Mutating a minibinder against an archaeal DUF86 protein

The target, a DUF86 domain-containing protein from Archaea: MRINDKIEEVENYLSELLDILPNNFDEYKEIKTKAACERYFEKIIGAVIDLAFLIIKEKGMKIPEEDKEAFEILLAERIISEQLSERLKEAKGMRNLIAHQYGNIDDEIVFNSIKEELEKDVNGFIKNIKIFMKLK

The starting binder, 81 residues long: ESELERLERRERLSYRGFLRRNRPLHEAYERARREYSARKREERERRGPGMSRDDLFDEVFQDFDDFDALFDELLRLYLRR

Modelled complex:
């Protein structure tokens, strides 16, 4: 099932990121550590969006006009909370700017967002998806 | 550091804080995406019916990926000028 495969992909990327993510910003600032963490963040958010689209397609929901609408559609279907929908849309926005390496990337903000927000948001999303899809 | 200062730092050091710090670029990205999506929707409407829902869904999803590639190229050209 493509949805199960995508869930595993998200879970694996998150596990790998958490294995390399340092406990403090001083260790995060090392260029190879920072680059790896940013890459995993990008992959995780991309896979979360892909998962959202797969569910919308499988269940015949409204076709999104913008990719951030995927989370709003899942909210309207009561699959995720309003708070989680907003946080995931913000994570998508952050991912877009990091992926292009433009603007003033504040590494402390990126580190803290990954460390303090990402695991909870992604695990919460997967949990809600599994409940909705009645997956084990 | 006081409790209020901790809460303010947590809000600043978040996805939302990141977007606020990069507000002009974030807003430009979102505006460009909306315009691109609107143009693609108008093109589909002019073609009229003839596409299954699954094919339409896949086209819309591909349009999102195409926009990301286009935006990256435009930013590269802009920043190199």
């Amino acid at each position: 099932m493509r949805i199960n495969d995508k869930i595993e992909e998200v879970e694996n990327y998150l596990s790998e990121l958490l294995d390399i993510l340092p406990n403090n910003f001083d260790e995060y600032k090392e260029i190879k550590t920072k680059a790896a963490c940013e890459r995993y963040f990008e992959k995780i958010i991309g896979a979360v969006i892909d998962l959202a689209f797969l569910i919308i397609k499988e269940k015949g929901m409204k076709i999104p006009e913008e990719d951030k609408e995927a989370f709003e559609i899942l909210l309207a279907e009561r699959i995720i909370s309003e708070q989680l929908s907003e946080r995931l849309k913000e994570a998508k926005g952050m991912r877009n700017l990091i992926a292009h390496q433009y603007g003033n990337i504040d590494d402390e903000i990126v580190f803290n967002s990954i460390k303090e927000e990402l695991e909870k948001d992604v695990n919460g999303f997967i949990k809600n998806i599994k409940i909705f899809m009645k997956l084990k | 550091e006081s409790e209020l200062e901790r809460l303010e730092r947590r809000e600043r050091l978040s996805y939302r804080g990141f977007l606020r710090r990069n507000r002009p670029l974030h807003e430009a990205y979102e505006r460009a995406r909306r315009e691109y999506s609107a143009r693609k929707r108008e093109e589909r409407e002019r073609r009229g019916p003839g596409m299954s829902r699954d094919d339409l869904f896949d086209e819309v999803f591909q349009d999102f990926d195409d926009f990301d590639a286009l935006f990256d190229e435009l930013l590269r050209l802009y920043l190199r000028r």

The binder's second helix lies along the target's Met94, Leu97 and Ile109, with acidic residues nearby. Its third runs from the target's Phe53 and Ile63 to His100 and Tyr102. Nothing here is measured: structures and outcomes alike are computed.

Each candidate is compared with the parent sequence, the best design so far. Mutated residues are the binder's, and their contact partners are the target's.

Problem: Phe61 rests against Phe53, and Leu75 against His100 and Tyr102. Are Phe61Arg and Leu75Tyr a gain, a loss or a wash?

Solution: A predicted wash, so the parent stays. Arg61 keeps Phe53 and adds a salt bridge to Asp50. Tyr75 hydrogen-bonds to Gly103's backbone but loses His100, so gains and losses may cancel.

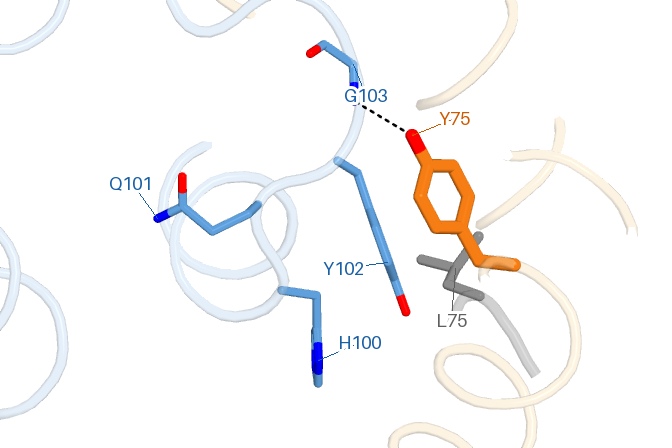
Leu75Tyr near His100, Tyr102 and Gly103, with the old side chain gray, the new one orange and target residues blue. Each close-up shows one of several predicted models, with close polar atoms joined by dashes; the text counts only contacts that most of the models share.

Problem: Ser14 grazes Ile109, Ser113 and Glu117, while Leu19 meets Glu90 and Gly93. How do Ser14Asn and Leu19Pro affect affinity?

Solution: Predicted affinity falls sharply, and the binder cannot be placed reliably. Proline lacks the amide hydrogen that helices depend on, so it probably disrupts the second helix.

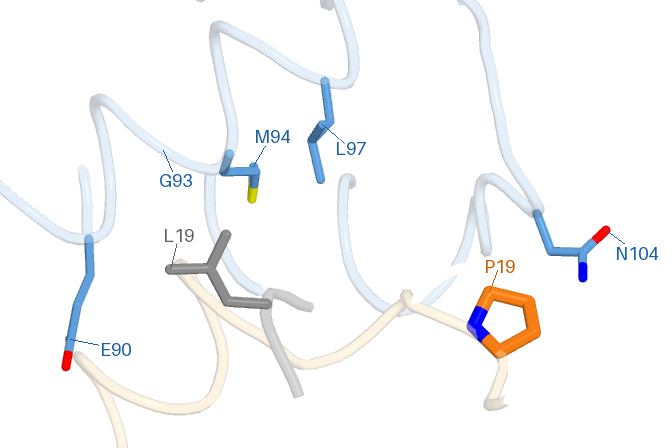
Leu19Pro, laid onto the parent's pose, near Glu90 and Gly93.

Problem: Arg16 forms a salt bridge with Glu90, and Asn22 touches Leu97. Do Arg16Asp and Asn22Met make a stronger binder or a weaker one?

Solution: A weaker one, by prediction. Met22 still touches Leu97, but Asp16 sets one acid beside another. Trading attraction for repulsion is the likely cost.

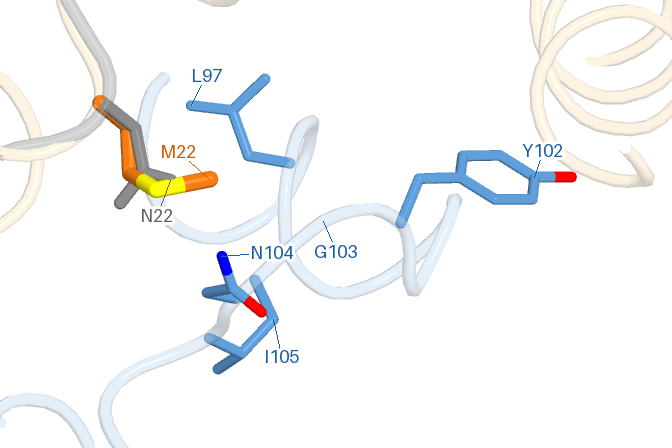
Asn22Met near Leu97 and Asn104.

Problem: Leu13 covers Glu108, Ile109 and Asn112. Arg53 touches Gly60 and Ile63 and hydrogen-bonds to Met61's backbone, and Leu79 meets Tyr102. Do Leu13Tyr, Arg53Leu and Leu79Tyr weaken or strengthen the association?

Solution: They weaken the modelled association. Both tyrosines keep the old partners, but Leu53 loses its hold, plausibly because it is short and has no polar tip. The binder's Tyr15 also loses hydrogen bonds.

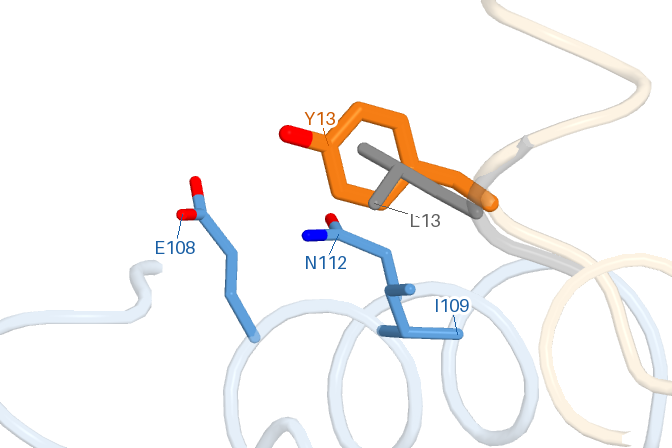
Leu13Tyr near Glu108, Ile109 and Asn112.

Problem: Phe18 nestles among Met94, Leu97, Ile98, Ile105, Ile109 and Val110. Glu30 pairs with Lys68 near the like-charged Glu66, and Arg41 pairs with Glu65. Are Phe18Trp, Glu30Arg and Arg41Asn favourable?

Solution: No, they are predicted to be very unfavourable. Trp18 loses Ile98, Ile105 and Val110, suggesting it is too bulky to sit deeply. Both salt bridges vanish too, so the blame may be shared.

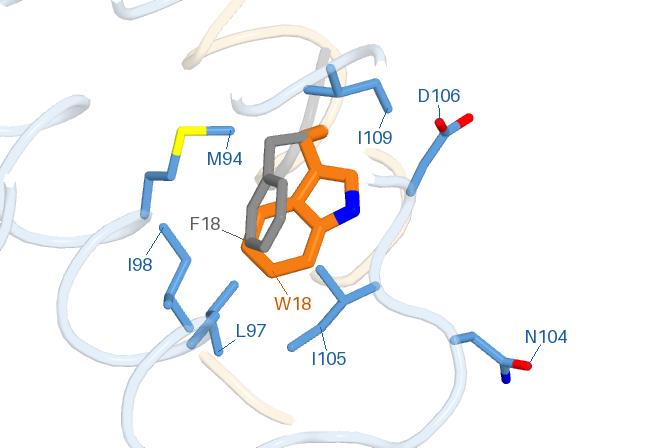
Phe18Trp near Met94, Leu97 and Ile109.

Problem: Arg10 has no lasting contact, and Leu56 touches Ile63. Tyr15 lies against Ala91 and Met94, hydrogen-bonding to Asp121 and Leu118's backbone. Do Arg10Ile, Tyr15Phe and Leu56Phe give tighter binding?

Solution: No, predicted binding is weaker. Ile10 stays clear of the target and Phe56 keeps Ile63. Phe15 occupies much the same pocket, but lacks the hydroxyl for those hydrogen bonds, which may explain the drop.

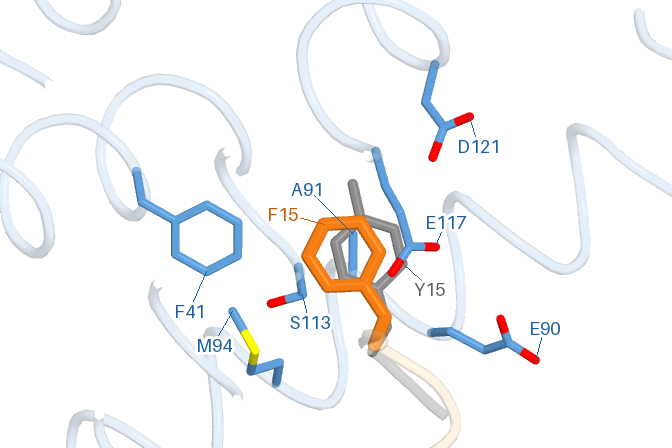
Tyr15Phe near Phe41, Met94 and Asp121.

Problem: Arg21 pairs with Asp106, Leu56 touches Ile63, and Leu79 meets Tyr102. Gain, loss or wash for Arg21Tyr, Leu56Val and Leu79Met?

Solution: A computed wash. Tyr21 exchanges the salt bridge for packing against Asn104 and Ile109, perhaps an even trade. Val56 keeps Ile63, while Met79 only brushes Gly103.

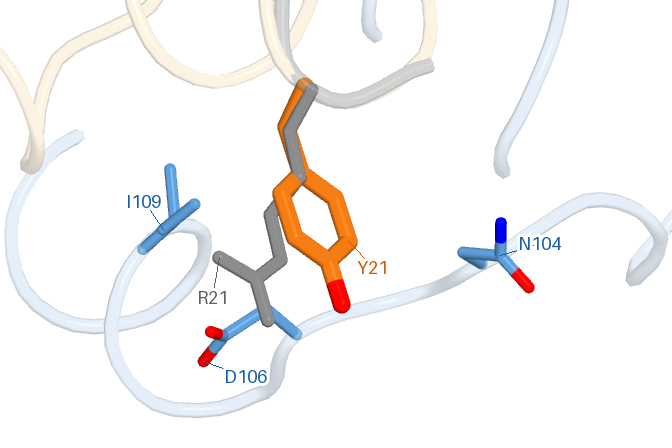
Arg21Tyr near Asn104, Asp106 and Ile109.

Problem: Phe71 and Asp72 both touch His100, the latter with a hydrogen bond, and Leu79 meets Tyr102. What do Phe71His, Asp72Glu and Leu79Phe do to affinity?

Solution: Nothing discernible is predicted. His71 takes over the hydrogen bond, and both it and Glu72 reach Tyr102. Phe79 loses contact, suggesting that this end of the helix contributes little.

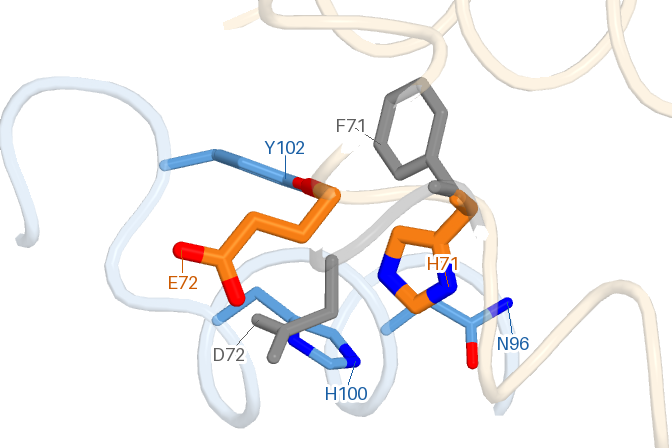
Asp72Glu and Phe71His near His100 and Tyr102.

Problem: Asp68 sits near the like-charged Asp67, and Leu75 touches His100 and Tyr102. Is the candidate with Asp68Glu and Leu75Tyr stronger or weaker?

Solution: Neither; it is expected to bind equivalently. The longer Glu68 hydrogen-bonds to His100 but remains near Asp67. Tyr75 again trades His100 for Gly103's backbone, apparently leaving no net benefit.

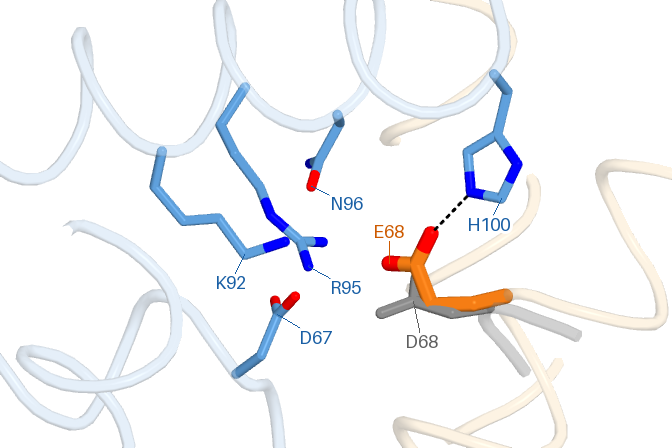
Asp68Glu near Asp67 and His100.

Problem: Tyr15 fills its pocket beside Ala91 and Met94, and Leu75 touches His100 and Tyr102. Do Tyr15Lys and Leu75Trp weaken or strengthen the association?

Solution: They weaken it greatly in the prediction, which finds no dependable arrangement. Position 75 has tolerated a ring before, so suspicion falls on replacing Tyr15's ring with a flexible, charged chain.

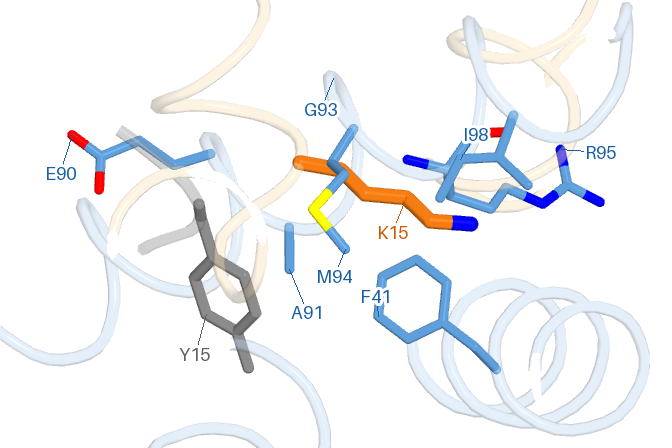
Tyr15Lys, laid onto the parent's pose, near Ala91 and Met94.

Problem: Leu13 covers Glu108, Ile109 and Asn112, Glu30 pairs with Lys68, and Val60 touches Ile63. Are Leu13Val, Glu30Leu and Val60Leu favourable?

Solution: No, the predicted loss is large. The shorter Val13 keeps only Asn112, Leu30 cannot form a salt bridge, and Leu60 merely skims Ile63 and Pro64. These losses probably add up.

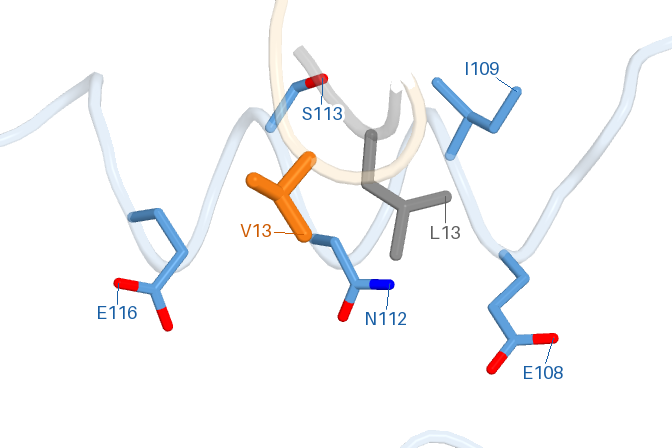
Leu13Val near Glu108, Ile109 and Asn112.

Problem: Arg53 holds the Gly60 to Ile63 loop, Asp68 sits near Asp67, and Phe71 touches His100. Do Arg53Tyr, Asp68Glu and Phe71Tyr give tighter binding?

Solution: Yes, predicted binding is tighter, and this candidate becomes the parent sequence. Tyr53 lies along the loop and hydrogen-bonds to the backbones of Ile56 and Met61. Glu68 escapes Asp67, Tyr71 keeps His100, and the binder's Arg44 now pairs with Glu65. A ring with a polar tip seems to suit that loop, though no mutation can take sole credit.

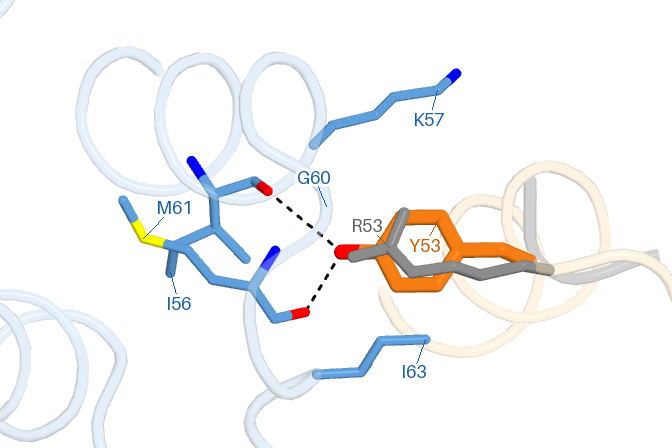
Arg53Tyr near Ile56, Gly60, Met61 and Ile63.

Problem: Ser14 grazes Ile109, Ser113 and Glu117, Leu25 touches Tyr102, and Arg44 pairs with Glu65. Are Ser14Thr, Leu25Ile and Arg44Gln a gain, a loss or a wash?

Solution: A large predicted loss. Thr14 meets Glu117 and Ile25 adds Gly103, but Gln44 lets go, and the binder's Arg41 loses its salt bridge to Glu66. A looser grip on this acidic loop is a plausible cause.

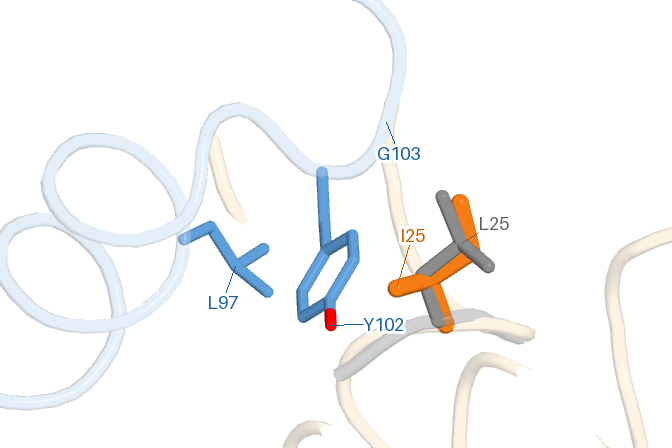
Leu25Ile near Tyr102 and Gly103.

Problem: Arg41 touches Glu65 and pairs with Glu66, while Tyr53 holds the Gly60 to Ile63 loop. How do Arg41Lys and Tyr53Leu affect affinity?

Solution: Computed affinity decreases. Lys41 still makes a salt bridge, now with Glu65, whereas Leu53 again fails to engage. The lost packing and backbone hydrogen bonds are the likelier explanation.

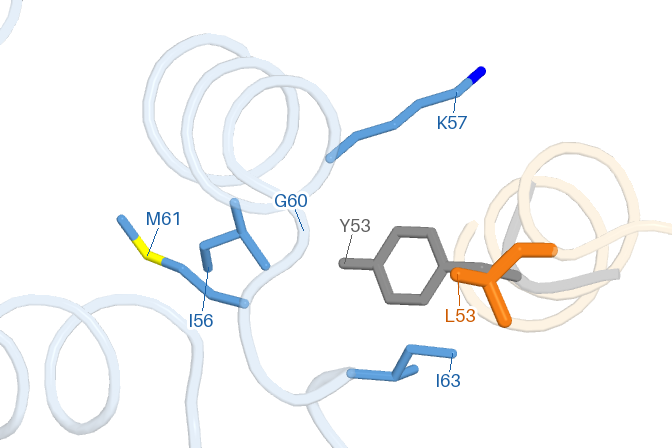
Tyr53Leu near Ile56, Met61 and Ile63.

Problem: Leu25 touches Tyr102, and Phe61 rests against Phe53. Do Leu25Glu and Phe61Arg make a stronger binder or a weaker one?

Solution: A stronger one, by prediction, and it becomes the parent. Glu25 spans Leu97, Tyr102 and Gly103. Arg61 pairs with Asp50 and keeps Phe53, as suits a long side chain with a charged tip. Phe61Arg brought no gain in earlier company, so the credit is uncertain.

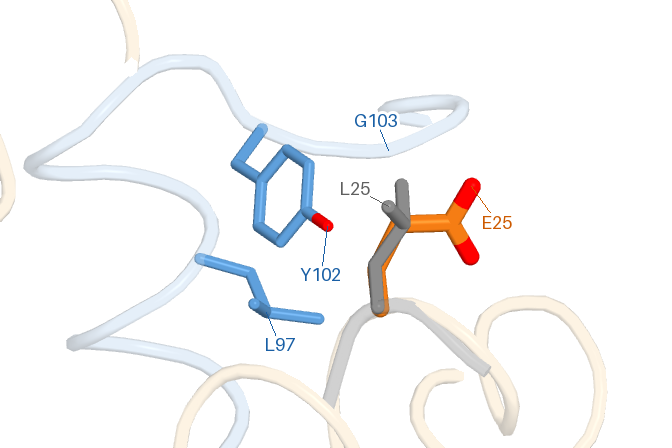
Leu25Glu near Leu97, Tyr102 and Gly103.

Problem: Leu13 covers Glu108, Ile109 and Asn112, Phe18 fills the hydrophobic pocket around Met94, and Arg44 pairs with Glu65. Do Leu13Tyr, Phe18Tyr and Arg44Ile weaken or strengthen the association?

Solution: They weaken the modelled association greatly. Both tyrosines keep the old partners, while Ile44 loses Glu65. The missing salt bridge may matter, as may placing Tyr18's hydroxyl among nonpolar side chains.

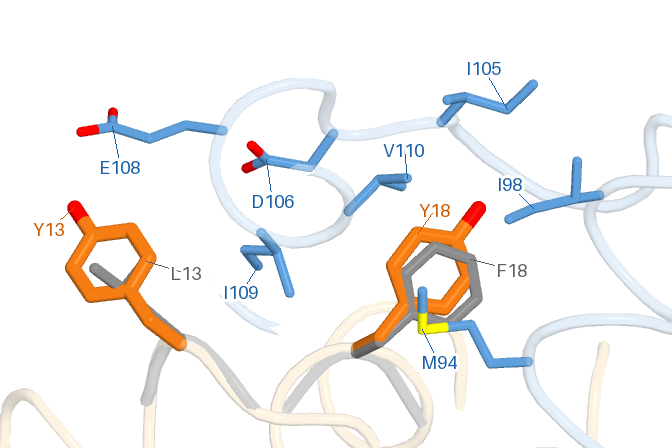
Phe18Tyr and Leu13Tyr near Met94, Ile98, Glu108 and Ile109.

Problem: Arg33 hydrogen-bonds to Glu66's backbone near the like-charged Lys92, and Leu75 touches His100 and Tyr102. Are Arg33Glu and Leu75Tyr favourable?

Solution: They are predicted to be neutral, so the parent stays. Glu33 lands near the acidic Glu66 and Asp67, and Tyr75 keeps only Tyr102. These contacts don't explain why the result holds level.

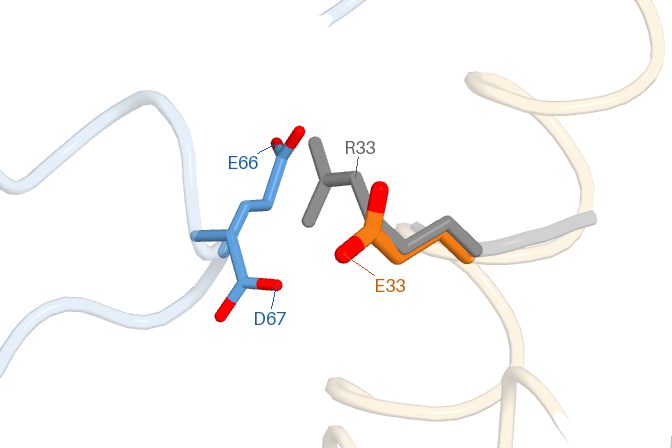
Arg33Glu near Glu66 and Asp67.

The best design carries Leu25Glu, Arg53Tyr, Phe61Arg, Asp68Glu and Phe71Tyr. It is predicted to improve on the start, with a confidently modelled interface.

Its sequence: ESELERLERRERLSYRGFLRRNRPEHEAYERARREYSARKREERERRGPGMSYDDLFDEVRQDFDDFEALYDELLRLYLRR

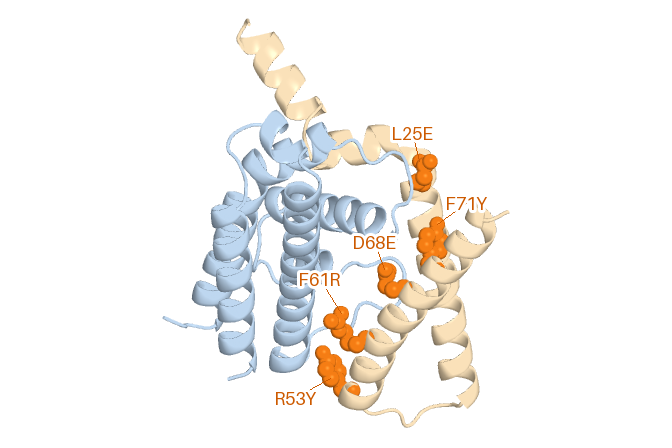
The final complex, with the target pale blue, the binder pale orange and side chains that differ from the start as orange spheres.

So what does this target want? Mutations were always tested in groups, so preferences at single positions are inferences. The predictions favor aromatic anchors on either side of the target's Met94: tyrosine at binder position 15, where its hydroxyl finds a partner, and phenylalanine at 18, in a nonpolar pocket. Leucine at 13 covers the neighbouring Ile109, and tyrosine at 53 offers both packing and hydrogen bonding to the loop around Met61.

Around these anchors, they favor arginines at binder positions 16, 41, 44 and 61, facing the target's Glu90, Glu66, Glu65 and Asp50. Glutamate fits at 25, beside Tyr102, and at 68, where it finally reaches Arg95 and His100. Positions 75 and 79 look more forgiving. The predictions argue against proline in the second helix, an acid facing Glu90, leucine at 53, and replacing Glu30 or the arginines that grip the acidic loop.